# A minibinder against the ATP-cone domain of NrdR

The surface this binder covers is largely helical, with a hydrophobic stretch bordered by charged side chains and a lysine-bearing loop nearby. It belongs to the ATP-cone domain of the transcriptional repressor NrdR from Thermosipho melanesiensis. Every structure and binding effect here is a model prediction, and experiments might disagree.

Target: VFVVKKDGKREKFDRAKILNGVMKACEKTNVTLEEIEKLVDDVVNDVQKSGNLEILTLEIGKLVMEKLKKLNGVAYVRFASVYKDFREIDQ

Starting binder: MNDREIIEVGLADIEFLTREIRNDPADAHYLKHIAGGTQEQIDRKISSAISDKESIKHITKFIKQILANM

Here is the predicted structure of the unmutated complex.
Amino acid sequence: VFVVKKDGKREKFDRAKILNGVMKACEKTNVTLEEIEKLVDDVVNDVQKSGNLEILTLEIGKLVMEKLKKLNGVAYVRFASVYKDFREIDQ
Amino acid sequence: MNDREIIEVGLADIEFLTREIRNDPADAHYLKHIAGGTQEQIDRKISSAISDKESIKHITKFIKQILANM
Repeated sequence: VFVVKKDGKREKFDRAKILNGVMKACEKTNVTLEEIEKLVDDVVNDVQKSGNLEILTLEIGKLVMEKLKKLNGVAYVRFASVYKDFREIDQ
Repeated sequence: MNDREIIEVGLADIEFLTREIRNDPADAHYLKHIAGGTQEQIDRKISSAISDKESIKHITKFIKQILANM
């Protein structure tokens, strides 16, 4: 699966990048590493189940935010704030 | 989460991170001068404060965007 970035560039889907972003959003919260790993695995599974060969970076971020919202509100707000900021910069 | 909940959570997190920013440099000073911490340990405390500052900036901008659209 390839990820299509906002500038149209493509890169191979990389679980580690998702994991690092989620870990950053969860810093100094009560979210455990086990919960983070589960969330990331769920995102990876959703991407694979879609059957698409390509996915937008924005769609991955949306999947992460949907799952973070259920997991921890602070982590969700932190992640969403970065996600929304990158959207506006690229406009 | 609705917009009001996002704002409330975001403001509470800004307050928390502000306190952490005050604590992290003091911890780095303690590690360097008292506990004999490694340079890597000291650098992590400084990097944590910088990361918290950036988080506050992003959360503040996000809240402003929500308020502008209410």

The binder presents two helices. Each mutant is built on the best design so far, the current lead. Mutated residues always belong to the binder, and the partners they touch belong to the target.

## Around the target's Arg78 and Lys28

Problem: The first mutant has glycine in place of Ala26, asparagine in place of Ser47 and threonine in place of Ser55, none of which steadily touches the target. We need a binder at least as good as the start. Does this one qualify?

Solution: Yes, it is predicted to surpass it, and becomes the current lead. Only Thr55 gains a contact, packing against Arg78. Its extra methyl group may help, though the three mutations cannot be separated.

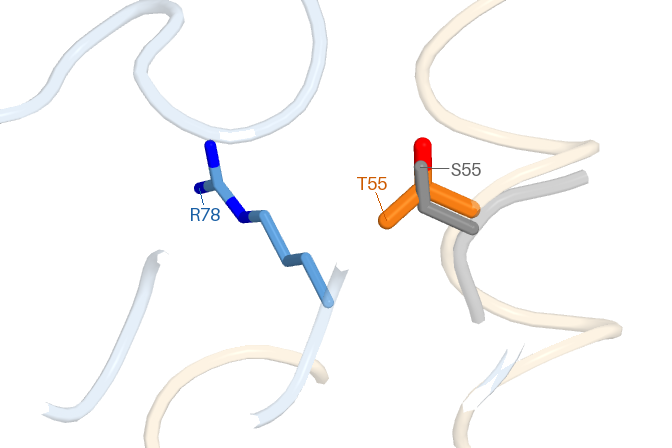
Threonine in place of Ser55 beside Arg78, with the old side chain gray, the new one orange and target residues blue. Throughout, dashed lines are the polar contacts of just the one model drawn; only those that persist from model to model count as bonds in the text.

Problem: Take alanine in place of Gly10, tyrosine in place of Asp13 and isoleucine in place of Phe62. Gly10 grazes Val77, Asp13 touches Val74 and forms a salt bridge with Arg78, and Phe62 lies against Ala80, Ser81 and Lys84. Tighter or looser?

Solution: Far looser, the prediction says, with no reliable placement on the target. Losing the charge opposite Arg78 is one plausible cause.

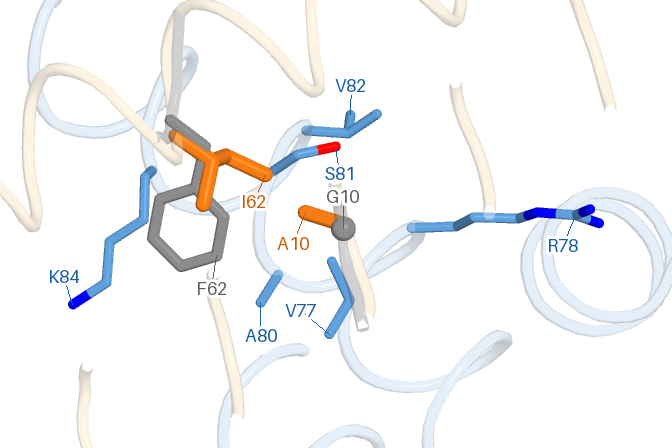
Ile62 and Ala10, overlaid on the earlier pose, near the target's Val77, Ala80 and Ser81.

Problem: Ala12 has no steady partner, Asp52 pairs with Lys28, and Thr55 rests on Arg78. Glycine in place of Ala12, glutamate in place of Asp52 and serine in place of Thr55 would impair recognition. True?

Solution: True, and severely so in the model, which finds no dependable pose. Glycine may loosen the first helix, while serine gives up threonine's methyl group.

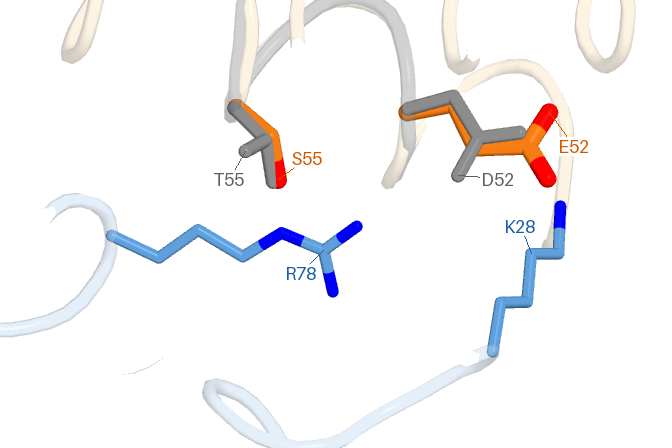
Ser55 and Glu52, overlaid on the earlier pose, with the target's Arg78 and Lys28.

Problem: Consider phenylalanine in place of Gly10, near Val77; glutamate in place of Asp13, opposite Arg78; and arginine in place of Lys61, which bridges to Asp85 and Glu88. Does complementarity improve?

Solution: No, predicted binding worsens sharply and the pose is uncertain. Every charge is conserved, so size is the likelier trouble, especially a ring where glycine was.

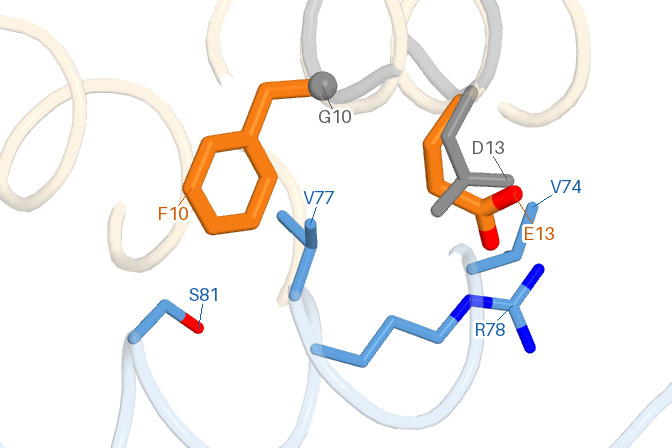
Glu13 and Phe10, overlaid on the earlier pose, facing the target's Val74, Val77 and Arg78.

Problem: Asp13 pairs with Arg78, Phe16 leans on Lys28, and His58 touches Ser81 and Val82 while hydrogen-bonding to Asp85. Tyrosine in place of Asp13, asparagine in place of Phe16 and threonine in place of His58 make a better binder. Agree or disagree?

Solution: Disagree; it is expected to bind far worse, with no credible docking. The partners of both Arg78 and Lys28 change, so either loss could matter.

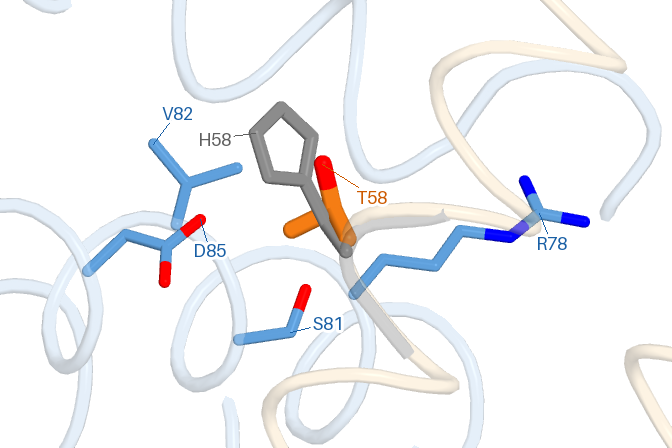
Thr58, overlaid on the earlier pose, near the target's Ser81, Val82 and Asp85.

## The target's Val77 and its neighbors

Problem: Met1 touches Tyr76, Phe62 covers Ala80, Ser81 and Lys84, and Gln65 hydrogen-bonds to Glu88. With tyrosine in place of both Met1 and Phe62, and asparagine in place of Gln65, does the mutant at least match the current lead?

Solution: No, it is predicted to fall short. Tyr1 adds contacts with Lys69 and Gly73, and Tyr62 with Val77, but the shorter Asn65 loses Glu88. The extra packing perhaps cannot repay that hydrogen bond.

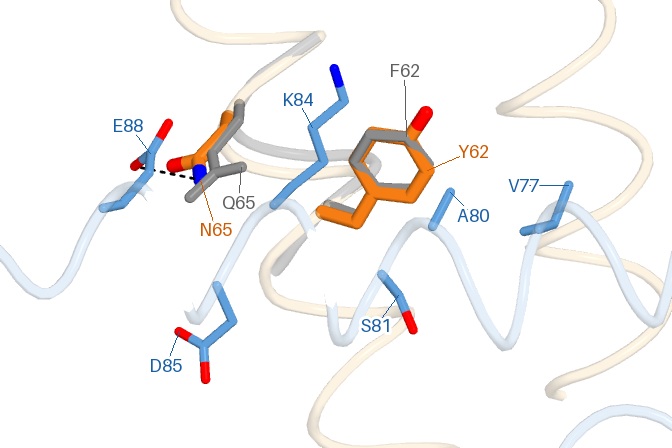
Tyr62 and Asn65 with the target's Val77, Ala80, Ser81, Lys84 and Glu88.

Problem: Now take isoleucine in place of Pro25, leucine in place of Ile59 and glutamine in place of Asn69. Of the old residues, only Ile59 steadily touches the target, at Val77. Is binding tighter or looser?

Solution: Tighter, by prediction, and all three mutations pass into the current lead. Leu59 reaches both Val77 and Arg78, and the binder's Ile6 and Phe62 also settle on Val77, although its Lys61 loses Glu88. Better burial of Val77 may explain the gain, as may removing a helical proline.

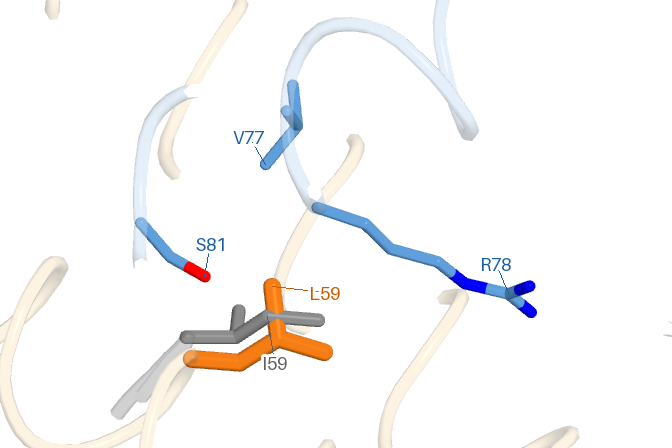
Leucine in place of Ile59, with the target's Val77, Arg78 and Ser81.

Problem: Val9 sits on Val74 and Val77, Leu17 brushes Arg78, and Ser51 hydrogen-bonds to Lys24. Leucine in place of Val9, valine in place of Leu17 and aspartate in place of Ser51 would impair recognition. True?

Solution: True, modelled recognition suffers. Asp51 gains a salt bridge with Lys24 and Val17 still brushes Arg78, but Leu9 trades Val74 for Gly73. The smaller valine may fit that spot better.

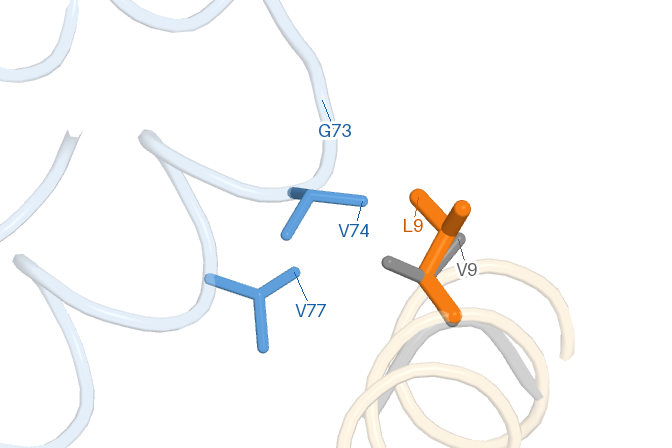
Leucine in place of Val9, with the target's Gly73, Val74 and Val77.

Problem: Try glutamate in place of Asp13, and methionine in place of both Leu17 and Leu59. All three old residues meet Arg78, Leu17 only just; Asp13 also touches Val74, and Leu59 Val77. Does the fit improve?

Solution: No, computed binding is much worse, with no trustworthy pose. Glutamate keeps the charge but may be too long for this salt bridge.

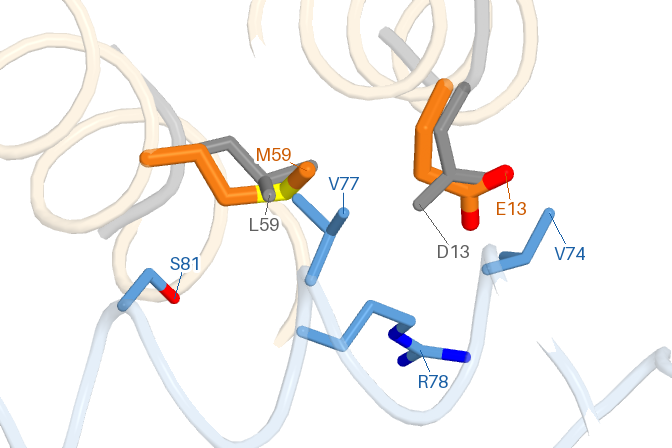
Met59 and Glu13 near the target's Val74, Val77 and Arg78.

Problem: Asp13, Thr55 and Leu59 surround Arg78, and Thr55 now also hydrogen-bonds to Lys24. Glutamate in place of Asp13, alanine in place of Thr55 and valine in place of Leu59 beat the current lead. Agree?

Solution: Disagree; predicted binding drops steeply and no convincing complex emerges. Two side chains shrink and one lengthens, probably disturbing the fit around the arginine.

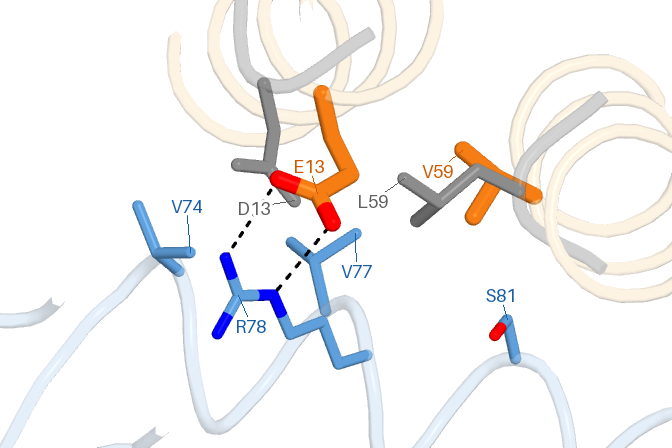
Glu13 and Val59 facing the target's Val74, Val77 and Arg78.

## The target's Lys28 loop and the surface near Ser81

Problem: Phe16 leans on Lys28, His58 on Ser81 and Val82, and Phe62 on Val77, Ala80 and Ser81. Do glutamate in place of Phe16, valine in place of His58 and tyrosine in place of Phe62 give something as good as the current lead?

Solution: No, the model puts it far below and cannot place it reliably. Tyr62 still docks in an earlier mutant, so suspicion falls more on the other two. Lysine's hydrocarbon stem may need a ring beside it.

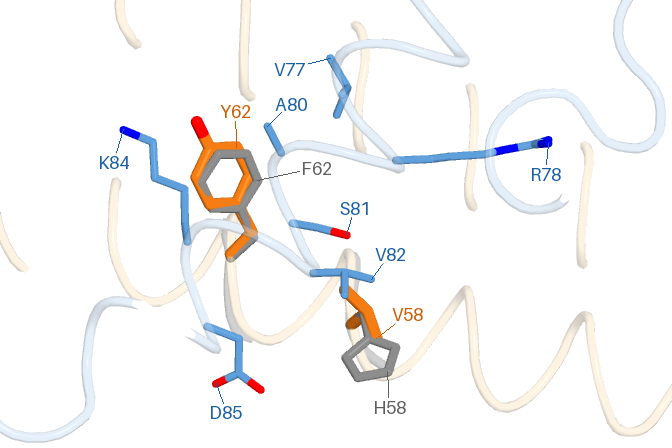
Tyr62 and Val58, overlaid on the earlier pose, near the target's Ala80, Ser81 and Val82.

Problem: Take serine in place of Ile6, proline in place of Gly10 and arginine in place of Asp52. Ile6 and, faintly, Gly10 touch Val77; Asp52 pairs with Lys28 but lies near the like-charged Glu27. Tighter or looser?

Solution: Much looser by prediction, without a settled pose. Serine removes hydrophobic cover, proline can kink a helix, and arginine could repel Lys28.

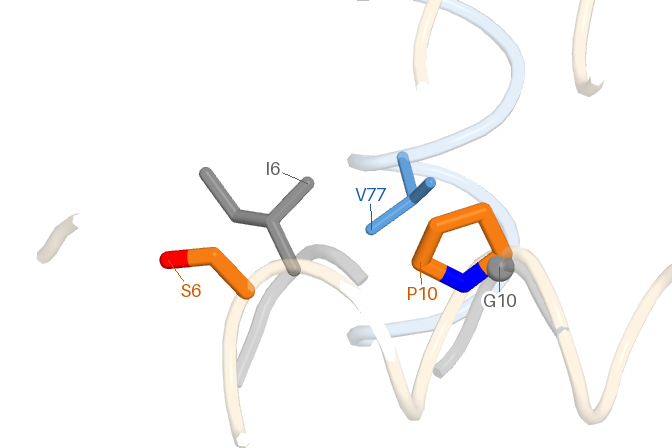
Ser6 and Pro10, overlaid on the earlier pose, beside the target's Val77.

Problem: Met1 touches Tyr76, Asp52 pairs with Lys28, and His58 meets Ser81 and Val82. Leucine in place of Met1, proline in place of Asp52 and isoleucine in place of His58 would impair recognition. True?

Solution: True, the prediction is weaker. Leu1 and Ile58 keep their partners, but Pro52 has none. The binder's Asp24 and Ser48 also release Lys28, and its Leu59 leaves Val77. New contacts with the target's Phe86 and Arg87 apparently do not compensate.

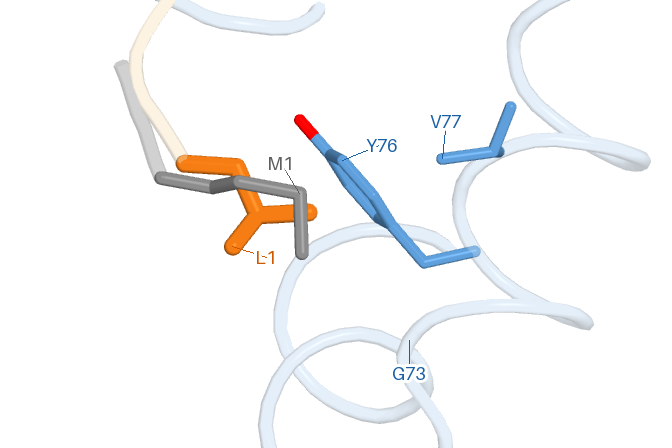
Leucine in place of Met1, with the target's Gly73, Tyr76 and Val77.

Problem: Consider glutamine in place of Met1, on Tyr76; lysine in place of Glu20, which packs and pairs with Lys28; and isoleucine in place of Phe62, on Val77, Ala80 and Ser81. Is complementarity better?

Solution: No, expected binding is far worse and the docking is unreliable. Turning a salt bridge into two facing lysines is a likely contributor.

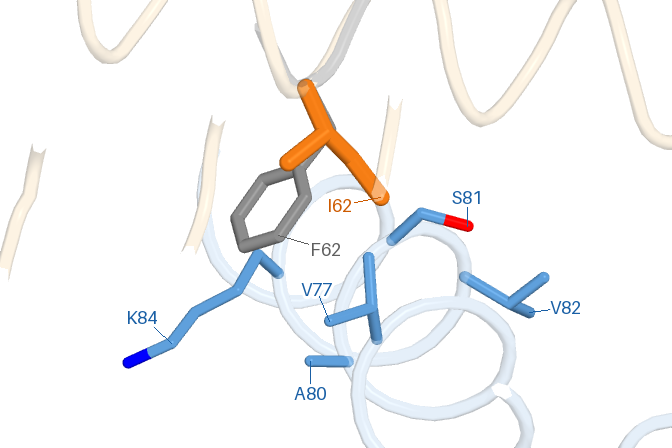
Ile62, overlaid on the earlier pose, near the target's Val77, Ala80 and Ser81.

Problem: Asp13 holds Arg78, while His58 and Phe62 flank Ser81. Glycine in place of Asp13, with leucine in place of both His58 and Phe62, improves on the current lead. Agree or disagree?

Solution: Disagree; modelled binding falls drastically, leaving no clear pose. Glycine cannot form the salt bridge and may destabilize the helix.

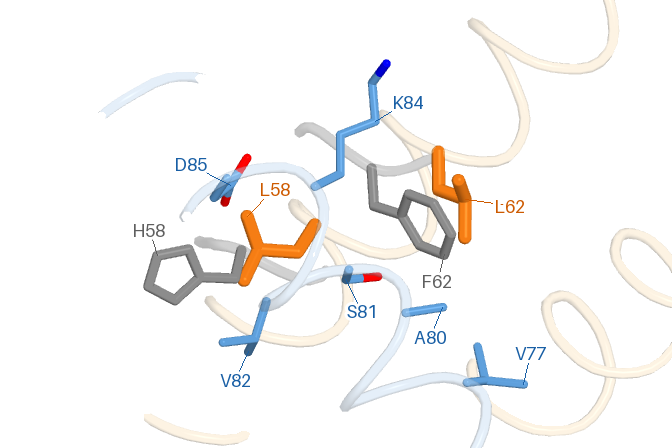
Leu62 and Leu58 with the target's Val77, Ala80, Ser81 and Val82.

Problem: His58 touches Ser81 and Val82, Leu59 Val77 and Arg78, and Phe62 Val77, Ala80 and Ser81. With asparagine in place of His58, isoleucine in place of Leu59 and leucine in place of Phe62, is the mutant at least as good as the current lead?

Solution: Yes, it roughly matches it in the prediction, though the lead stays. Asn58 keeps Ser81, Ile59 keeps Val77, and Leu62 meets Ser81 and Phe86. The binder's Ile6 shifts from Val77 to Tyr76 and Phe86, and its Gln65 hydrogen-bonds to the Lys84 backbone. Such rearrangements may offset the lost packing.

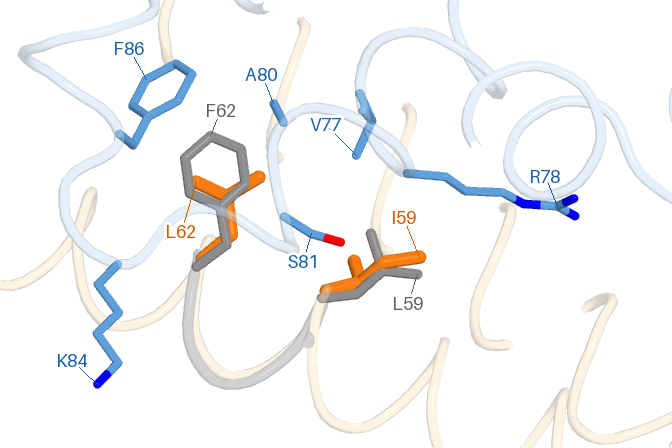
Leu62 and Ile59 among the target's Val77, Arg78, Ser81 and Phe86.

## The whole interface

The best design carries Gly26, Asn47 and Thr55 together with Ile25, Leu59 and Gln69. It is predicted to bind better than the start, with a confidently modelled interface.

Its sequence: MNDREIIEVGLADIEFLTREIRNDIGDAHYLKHIAGGTQEQIDRKINSAISDKETIKHLTKFIKQILAQM

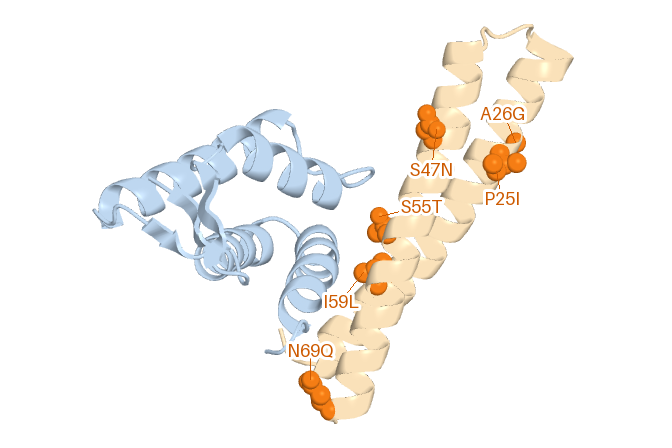
The final complex, target pale blue and binder pale orange, with side chains that differ from the start as orange spheres.

Since mutations always come in threes, lessons about single positions are inferences. The predictions favor a short acid at binder position 13, opposite the target's Arg78, with Thr55 and Leu59 packing alongside. Every mutant replacing Asp13 fares far worse, even with glutamate.

They favor hydrophobic cover for the target's Val74 and Val77, supplied by the binder's Ile6, Val9, Leu59 and Phe62, with glycine kept at position 10. Around the target's Lys28, they favor the binder's acidic Glu20, Asp24 and Asp52, its hydrogen-bonding Ser48 and the ring of Phe16. Binder positions 58 and 62 allow some variation, including asparagine and leucine in combination with Ile59.

The predictions argue against positive charges facing Lys28, prolines in the contacting stretches of helix, and added bulk at positions 9 and 10.